Interviewer: The target is a zinc-ribbon 15 domain-containing protein from an unclassified Enterococcus, possibly just one domain of it, and the binder is an antibody Fv.

Target sequence: MFKFKRIKVALGDTSIRRKCAQCKNSVTFKAHRIEKKFILFEKPLFTLNTVSYIFCPDCDLKREIAGKKLKKYLAGDICVLRL

Starting design: VH: QVQLVQSGAEVKKPGSSVKVSCKASGGTISNSVISWVRQAPGQGLEWMGGILPILGIANYAQKFQGRVTITADESTSTAYMELSSLRSEDTAVYYCARSRLTGSNAFDIWGQGTMVTVSS VL: DIQMTQSPSTLSASVGDRVTITCRASRDIEDELAWYQQKPGKAPKLLIYLASNLQSGVPSRFSGSGSGTEFTLTISSLQPDDFATYYCQQIDDGPPTTFGGGTKVEIK

Modelled complex:
């Protein structure tokens, strides 16, 4: 009938290179996007919401981040410099 | 704050039906799935089914398929669960619970429960 | 259907103890697991969603961990208010959804 499915989309490395507050390792933080899909009669119809996270690859410490803010860390400065 | 307020306790005879209501106050059910969960005395929690009120579509646990009907009235922010052909083993507390469409599927708000006693 | 096996069924502990409750799914459910607390005569209360996220208003002594098929709920320092029954719930590709059999935590 109806159901929901969460899909984790790997977005790769971010430009955030910091010491992790939890494990204390110097890491490049990675990003995921979680998409919640609405499925009706086994057919995915649309995405209800998305949530983006950055996380430490070593200890999985994660923090939610706004999609607009995340774009800045994934695209880097190259797109800004083309202006 | 959204609260789920259920109808009062019922005493029923075997073979009859019961209809329990679940009214959302301080909010709407349009952004939610409303589920029904029962708990027999001294036992665990058992999911019976749930409804997506905005589309009027219900899912049922296989165990209850054919005996349970779950409906919703968006205009009154009320969901209903009707269980037919009652037996003594249907004696339980019946809860309604909400999950959000845009969030986890966890049940973040529960009604207070409705005791249904089936006795001859 | 997904089977949820919760252990132990009953646990006796003293105030201040670290308490660990486990839940095992019959198949990989990723992080699609919730934990609930229920006191006698009361409705269940959500503690943890998506395996490890603390619900608003829940004391920080509660934590959840695990993914895939094995999950734990931990109470770091048991308080008198924590005397209750705890349930896990799987919601992978839900509905339908399944609860564990429950763990009753009794104060020794």
């Amino acid at each position: 009938m109806f159901k929901f499915k969460r899909i984790k989309v790997a977005l790769g490395d971010t430009s955030i290179r910091r010491k992790c507050a939890q494990c204390k390792n110097s890491v490049t933080f990675k990003a995921h996007r979680i998409e919640k899909k609405f499925i009706l009669f086994e057919k995915p119809l649309f995405t209800l919401n998305t949530v983006s996270y950055i996380f430490c690859p070593d200890c999985d410490l994660k923090r939610e981040i706004a999609g607009k803010k995340l774009k800045k860390y994934l695209a880097g400065d190259i797109c800004v410099l083309r202006l | 704050q959204v609260q789920l307020v259920q109808s009062g306790a019922e005493v029923k005879k075997p073979g009859s039906s019961v209809k329990v209501s679940c009214k959302a106050s301080g909010g709407t059910i349009s952004n939610s799935v409303i589920s029904w969960v029962r708990q027999a005395p001294g036992q665990g929690l058992e999911w019976m089914g749930g409804i997506l009120p905005i589309l009027g579509i219900a899912n049922y646990a296989q165990k209850f398929q054919g005996r349970v009907t779950i409906t919703a009235d968006e205009s009154t922010s009320t969901a209903y669960m009707e269980l037919s052909s009652l037996r003594s083993e249907d004696t339980a507390v019946y809860y309604c619970a909400r999950s959000r469409l845009t969030g986890s599927n966890a049940f973040d708000i529960w009604g207070q429960g409705t005791m249904v006693t089936v006795s001859s | 259907d997904i089977q949820m096996t919760q252990s132990p069924s009953t646990l006796s502990a003293s105030v201040g103890d670290r308490v660990t409750i486990t839940c095992r799914a019959s198949r990989d459910i990723e992080d699609e697991l919730a934990w609930y607390q229920q006191k006698p005569g009361k409705a269940p209360k959500l503690l943890i969603y998506l395996a490890s996220n603390l619900q608003s208003g829940v004391p920080s002594r509660f934590s959840g961990s695990g993914s895939g098929t094995e999950f734990t709920l931990t109470i770091s320092s048991l308080q008198p208010d924590d005397f209750a029954t705890y349930y896990c719930q799987q919601i992978d590709d839900g509905p339908p959804t399944t609860f564990g059999g429950g763990t009753k935590v009794e104060i020794k």

Numbering runs sequentially along each chain. Where is the site?

Designer: Mostly on the target's strands, mixing hydrophobic F2, F4, F38 and L40 with basic R6 and K36. Heavy-chain CDR-H2 covers target F2, F38 and L40, CDR-H3 meets F4 and K36, and light-chain D31 and E32 pair with R6. Every structure and outcome here is computed, not measured.

Interviewer: Would heavy-chain A58T with light-chain D93T count as affinity maturation?

Designer: No, predicted affinity stays flat. Before and after, heavy-chain 58 only grazes target M1 and F2, and light-chain 93 only grazes K3, F4 and K5. Some nearby light-chain contacts drop out, without evident cost. The starting design remains the current lead.

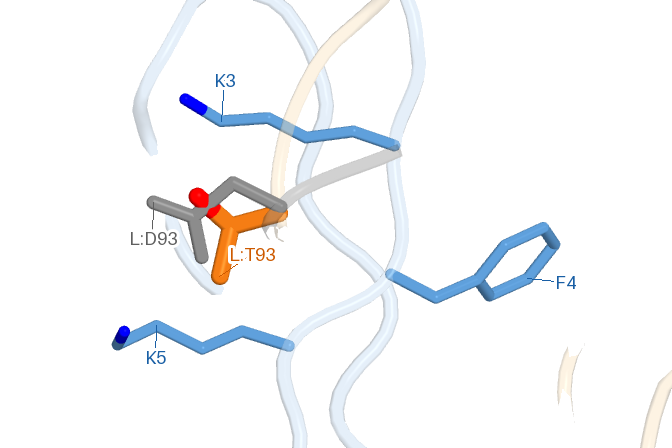
Light-chain D93T beside target K3, F4 and K5, with the old side chain gray, the new one orange and target residues blue. Only one of the repeated predictions is pictured each time, with dashes for its possible hydrogen bonds; the text counts only contacts that most of the models share.

Interviewer: What is the net effect of heavy-chain L55I and G103L?

Designer: A predicted loss in binding. In the current lead, heavy-chain L55 rests against target F38, and the G103 backbone hydrogen-bonds to target K36. The variant has no reliable pose, so I can't say which contact suffers.

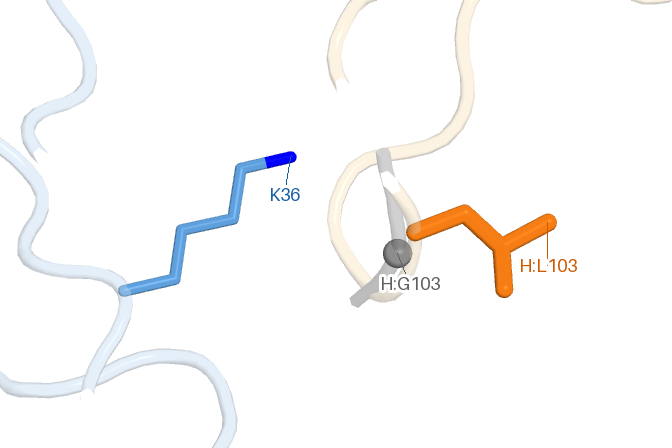
Heavy-chain G103L near target K36.

Interviewer: Is heavy-chain L101M with light-chain P95T worth synthesizing for tighter binding?

Designer: Probably not; modelled binding looks unchanged. Methionine, similarly hydrophobic, keeps leucine's packing on target F4 and its backbone bond to K36. Threonine gives up proline's packing on target F2 and F4, while the backbone bond to F4 shifts from light-chain G94 to D93.

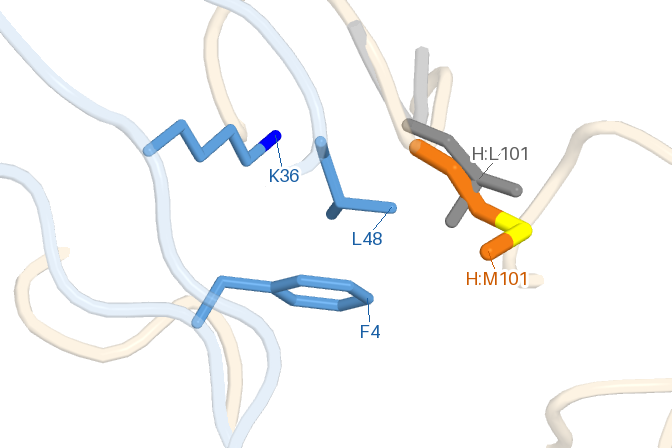
Heavy-chain L101M with target F4, K36 and L48.

Interviewer: Do heavy-chain V33M, I57W and N105V, plus light-chain L50S, mature affinity?

Designer: No, they are predicted to erode it. The original heavy-chain residues cover target M1, F2, F4 and L40, with N105 also hydrogen-bonding to K36, and light-chain L50 lies against R6. Valine's side chain cannot make that hydrogen bond, and tryptophan may crowd its neighbours, but without a trustworthy pose those are guesses.

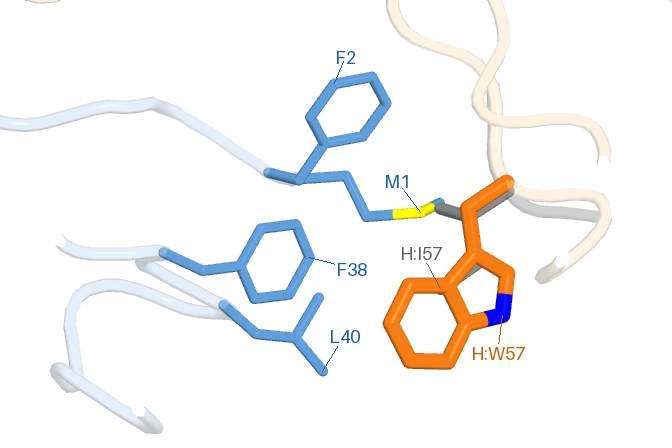
Heavy-chain I57W among target M1, F2, F38 and L40.

Interviewer: How does binding net out with heavy-chain N59T and light-chain P95V?

Designer: No net effect is predicted. Threonine loses asparagine's packing on target F2 and its hydrogen bond to that backbone. Valine keeps proline's contact with target F2 but not F4. Light-chain D93 moves against target K3 and takes over the backbone bond to F4, perhaps compensating.

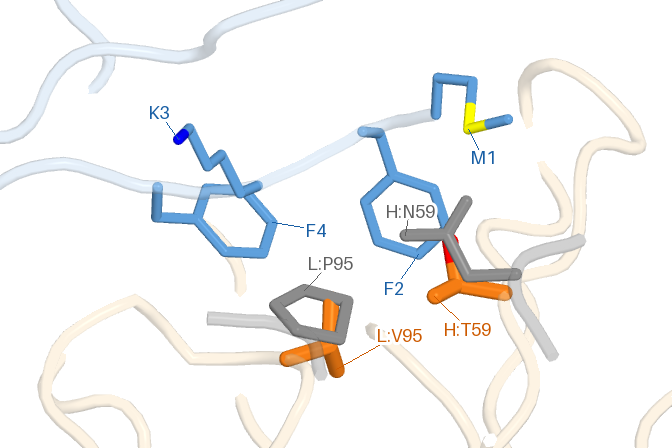
Light-chain P95V and heavy-chain N59T beside target M1, F2, K3 and F4.

Interviewer: Should I synthesize heavy-chain I57E, R100F and G103Y with light-chain P95Y?

Designer: No, it is expected to bind worse, and its placement is uncertain. Glutamate puts a charge where isoleucine meets hydrophobic target M1, F2 and L40. Aromatic rings replace both heavy-chain residues whose backbones bond to target K36, and the proline against F2 and F4. Any of these could be responsible.

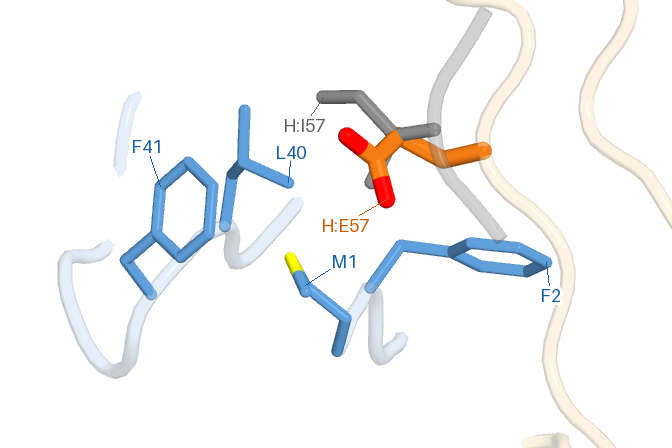
Heavy-chain I57E near target M1, F2, L40 and F41.

Interviewer: Is heavy-chain N59S with light-chain E32P an affinity-maturing change?

Designer: No, computed affinity holds level. Serine preserves asparagine's hydrogen bond and packing at target F2. Proline still touches target R6 but cannot form glutamate's salt bridge. New light-chain contacts, including a salt bridge from D31 to target K8, may offset that.

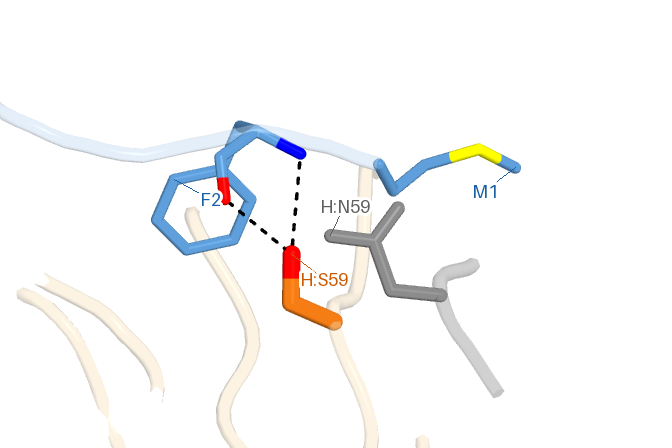
Heavy-chain N59S beside target M1 and F2.

Interviewer: What is the net result of heavy-chain R100I and G103N with light-chain L50I and G94S?

Designer: No predicted change. Heavy-chain 100 loses its backbone bond to target K36, but 103 keeps its own. Light-chain 50 still lies against target R6, and 94 still pairs with the F4 backbone. Main-chain bonds can survive a side-chain swap, so these glycines appear replaceable by small polar residues.

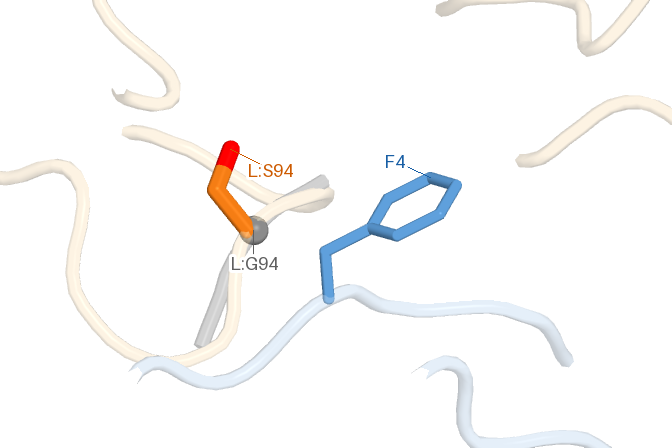
Light-chain G94S next to target F4.

Interviewer: Is heavy-chain I57V with N105F worth making?

Designer: No, the prediction is weaker binding. Valine offers less surface than isoleucine to target M1, F2 and L40, and phenylalanine cannot reproduce asparagine's hydrogen bond to K36. No dependable pose emerges to test either explanation.

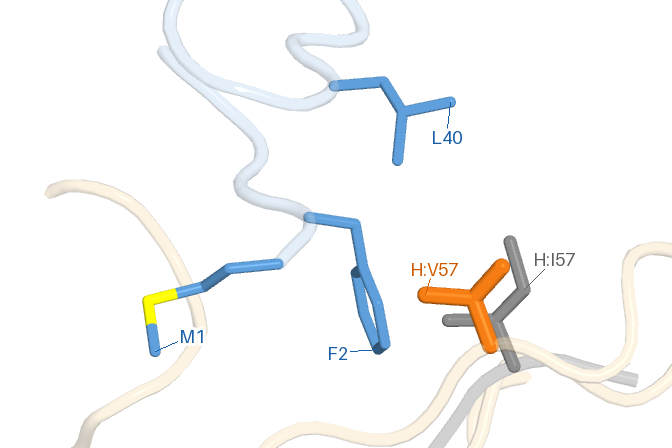
Heavy-chain I57V with target M1, F2 and L40.

Interviewer: Would heavy-chain I57L with light-chain L50F, D92K and D93Y mature affinity?

Designer: Yes, predicted affinity improves, and this becomes the current lead. Heavy-chain L57 keeps target F2 and L40, though not M1. Light-chain F50 leaves target R6 for I34, Y53 and K62, a patch whose hydrocarbon surfaces suit a ring, and adds a backbone bond to K62.

Light-chain 92, previously without a steady contact, now bonds backbone to backbone with target R6. Light-chain Y93 both lies along and hydrogen-bonds to target K5, which aspartate only brushed. The broader light-chain footprint plausibly explains the gain, but no single substitution can take the credit.

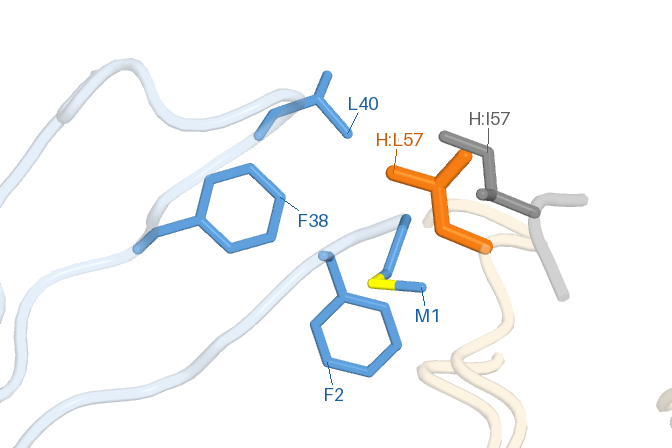
Heavy-chain I57L among target M1, F2, F38 and L40.

Interviewer: What is the net effect of heavy-chain L101K and N105E with light-chain I91E and G94L?

Designer: A large predicted loss. Heavy-chain E105 forms salt bridges with target R6 and K36, and light-chain E91 gains a backbone bond to R6. But heavy-chain K101 gives up leucine's packing on target F4 and L48 and its bond to K36, bonding to N49 instead. Light-chain L94 loses the backbone pairing with target F4. The new charge pairs apparently cannot repay those losses.

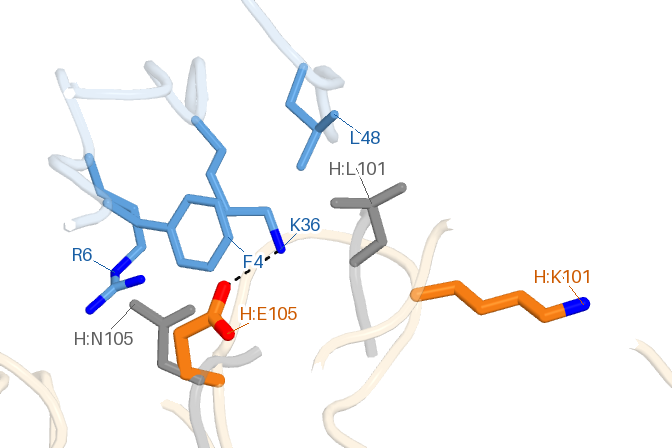
Heavy-chain N105E and L101K with target F4, R6, K36 and L48.

Interviewer: Is heavy-chain L57S with light-chain F50L, G94E and P96Y worth synthesizing?

Designer: No, it is modelled to bind worse. Serine only skims target F2 and L40, and leucine keeps phenylalanine's packing on Y53 but not on I34 or K62. Tyrosine loses proline's contact with target K3. Glutamate keeps the backbone bond to target F4 and adds a salt bridge to K36, but the reduced hydrophobic coverage probably outweighs it.

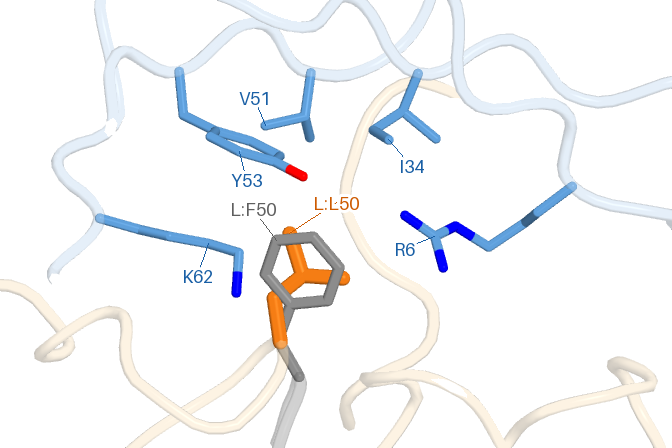
Light-chain F50L with target R6, I34, V51, Y53 and K62.

Interviewer: Do heavy-chain L55F and N105E mature affinity?

Designer: No, predicted affinity falls. Phenylalanine extends from target F38 to F46, and glutamate trades asparagine's hydrogen bond to K36 for salt bridges with R6 and K36. Yet heavy-chain L52 leaves target F4, heavy-chain G103 loses its bond to R6, and light-chain F50 leaves Y53. Local gains may be disturbing the wider fit.

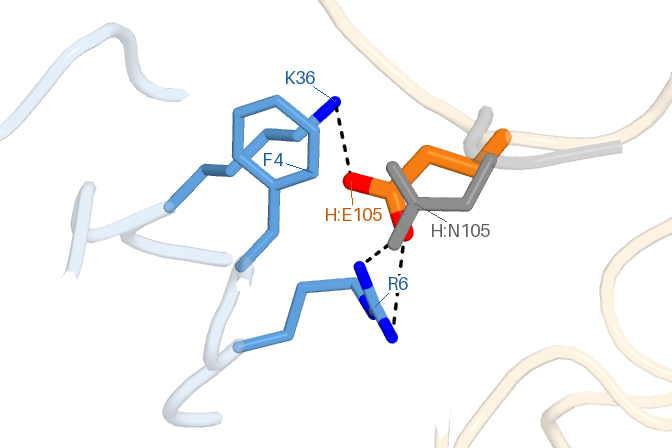
Heavy-chain N105E with target F4, R6 and K36.

Interviewer: Where does binding end up with heavy-chain A106N and light-chain I91D?

Designer: At a predicted net loss. Heavy-chain 106 has no steady target contact either way, and light-chain 91 stays at the fringe of target R6. Contacts shift elsewhere, with heavy-chain L52 leaving target F4 and light-chain F50 packing against R6 instead of K62, so the effect may be indirect.

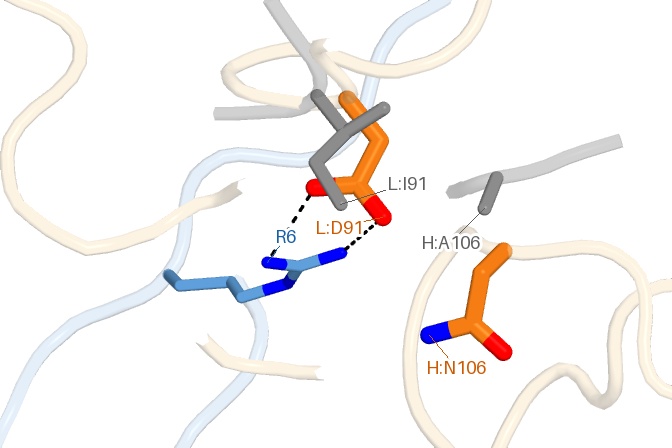
Light-chain I91D and heavy-chain A106N near target R6.

Interviewer: Would you synthesize heavy-chain L55F with A58K for tighter binding?

Designer: No, it is expected to bind far worse. Phenylalanine again adds target F46 to F38, while lysine, like alanine, hardly reaches F2. Heavy-chain L52 again leaves target F4, and light-chain F50 loses I34 and its bond to K62. The larger ring may shift the antibody, though the contacts don't explain so large a drop.

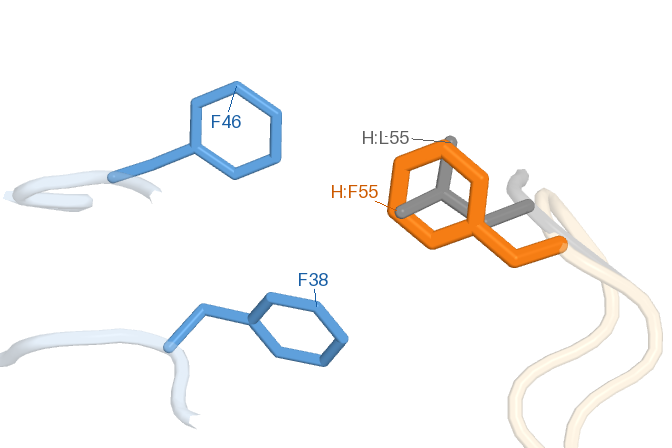
Heavy-chain L55F beside target F38 and F46.

Interviewer: Does heavy-chain A58K with A106N count as affinity maturation?

Designer: Yes, predicted affinity rises, making this the current lead. Heavy-chain 58 still only grazes target M1 and F2, and 106 still makes no steady contact. Elsewhere in the heavy chain, L57 takes over target F38 from L55, and T102 and G103 engage target N49, so the benefit looks indirect. Both substitutions lost with other partners, which casts suspicion on heavy-chain L55F and light-chain I91D without proving either at fault.

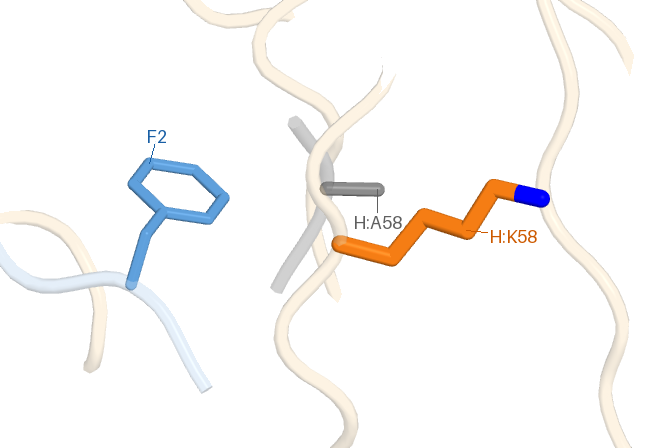
Heavy-chain A58K near target F2.

Interviewer: Which design is best overall?

Designer: That one, carrying heavy-chain I57L, A58K and A106N and light-chain L50F, D92K and D93Y. It is predicted to bind far better than the start, with moderate confidence in the interface.

Final design: VH: QVQLVQSGAEVKKPGSSVKVSCKASGGTISNSVISWVRQAPGQGLEWMGGILPILGLKNYAQKFQGRVTITADESTSTAYMELSSLRSEDTAVYYCARSRLTGSNNFDIWGQGTMVTVSS VL: DIQMTQSPSTLSASVGDRVTITCRASRDIEDELAWYQQKPGKAPKLLIYFASNLQSGVPSRFSGSGSGTEFTLTISSLQPDDFATYYCQQIKYGPPTTFGGGTKVEIK

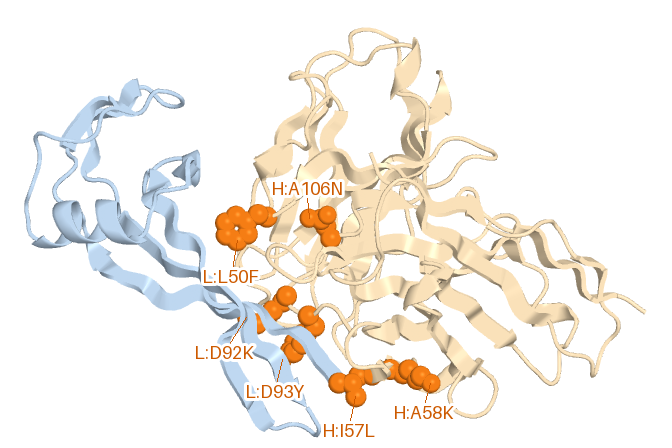
The whole final complex, with the target pale blue, the binder pale orange and side chains that differ from the start as orange spheres.

Interviewer: So what does this target want from a binder?

Designer: The predictions favor medium-sized hydrophobic side chains over target F2, F4, F38 and L40, supplied by heavy-chain V33, L52, L57 and L101. They favor an aromatic ring at light-chain 50 against target I34, Y53 and K62, and tyrosine at light-chain 93 along K5. Backbone bonds hold the rest, from CDR-L3 to target F4 and R6 and from CDR-H3 to K36. Light-chain E32 pairs with target R6, though that salt bridge seems dispensable.

They also favor keeping heavy-chain L55 and N105, since every variant replacing either fares worse. Avoid polar or charged residues at heavy-chain 57 and 101, bulk at heavy-chain 103, and salt bridges bought at the cost of packing or backbone bonds. These substitutions all come in combinations, so each preference is an inference.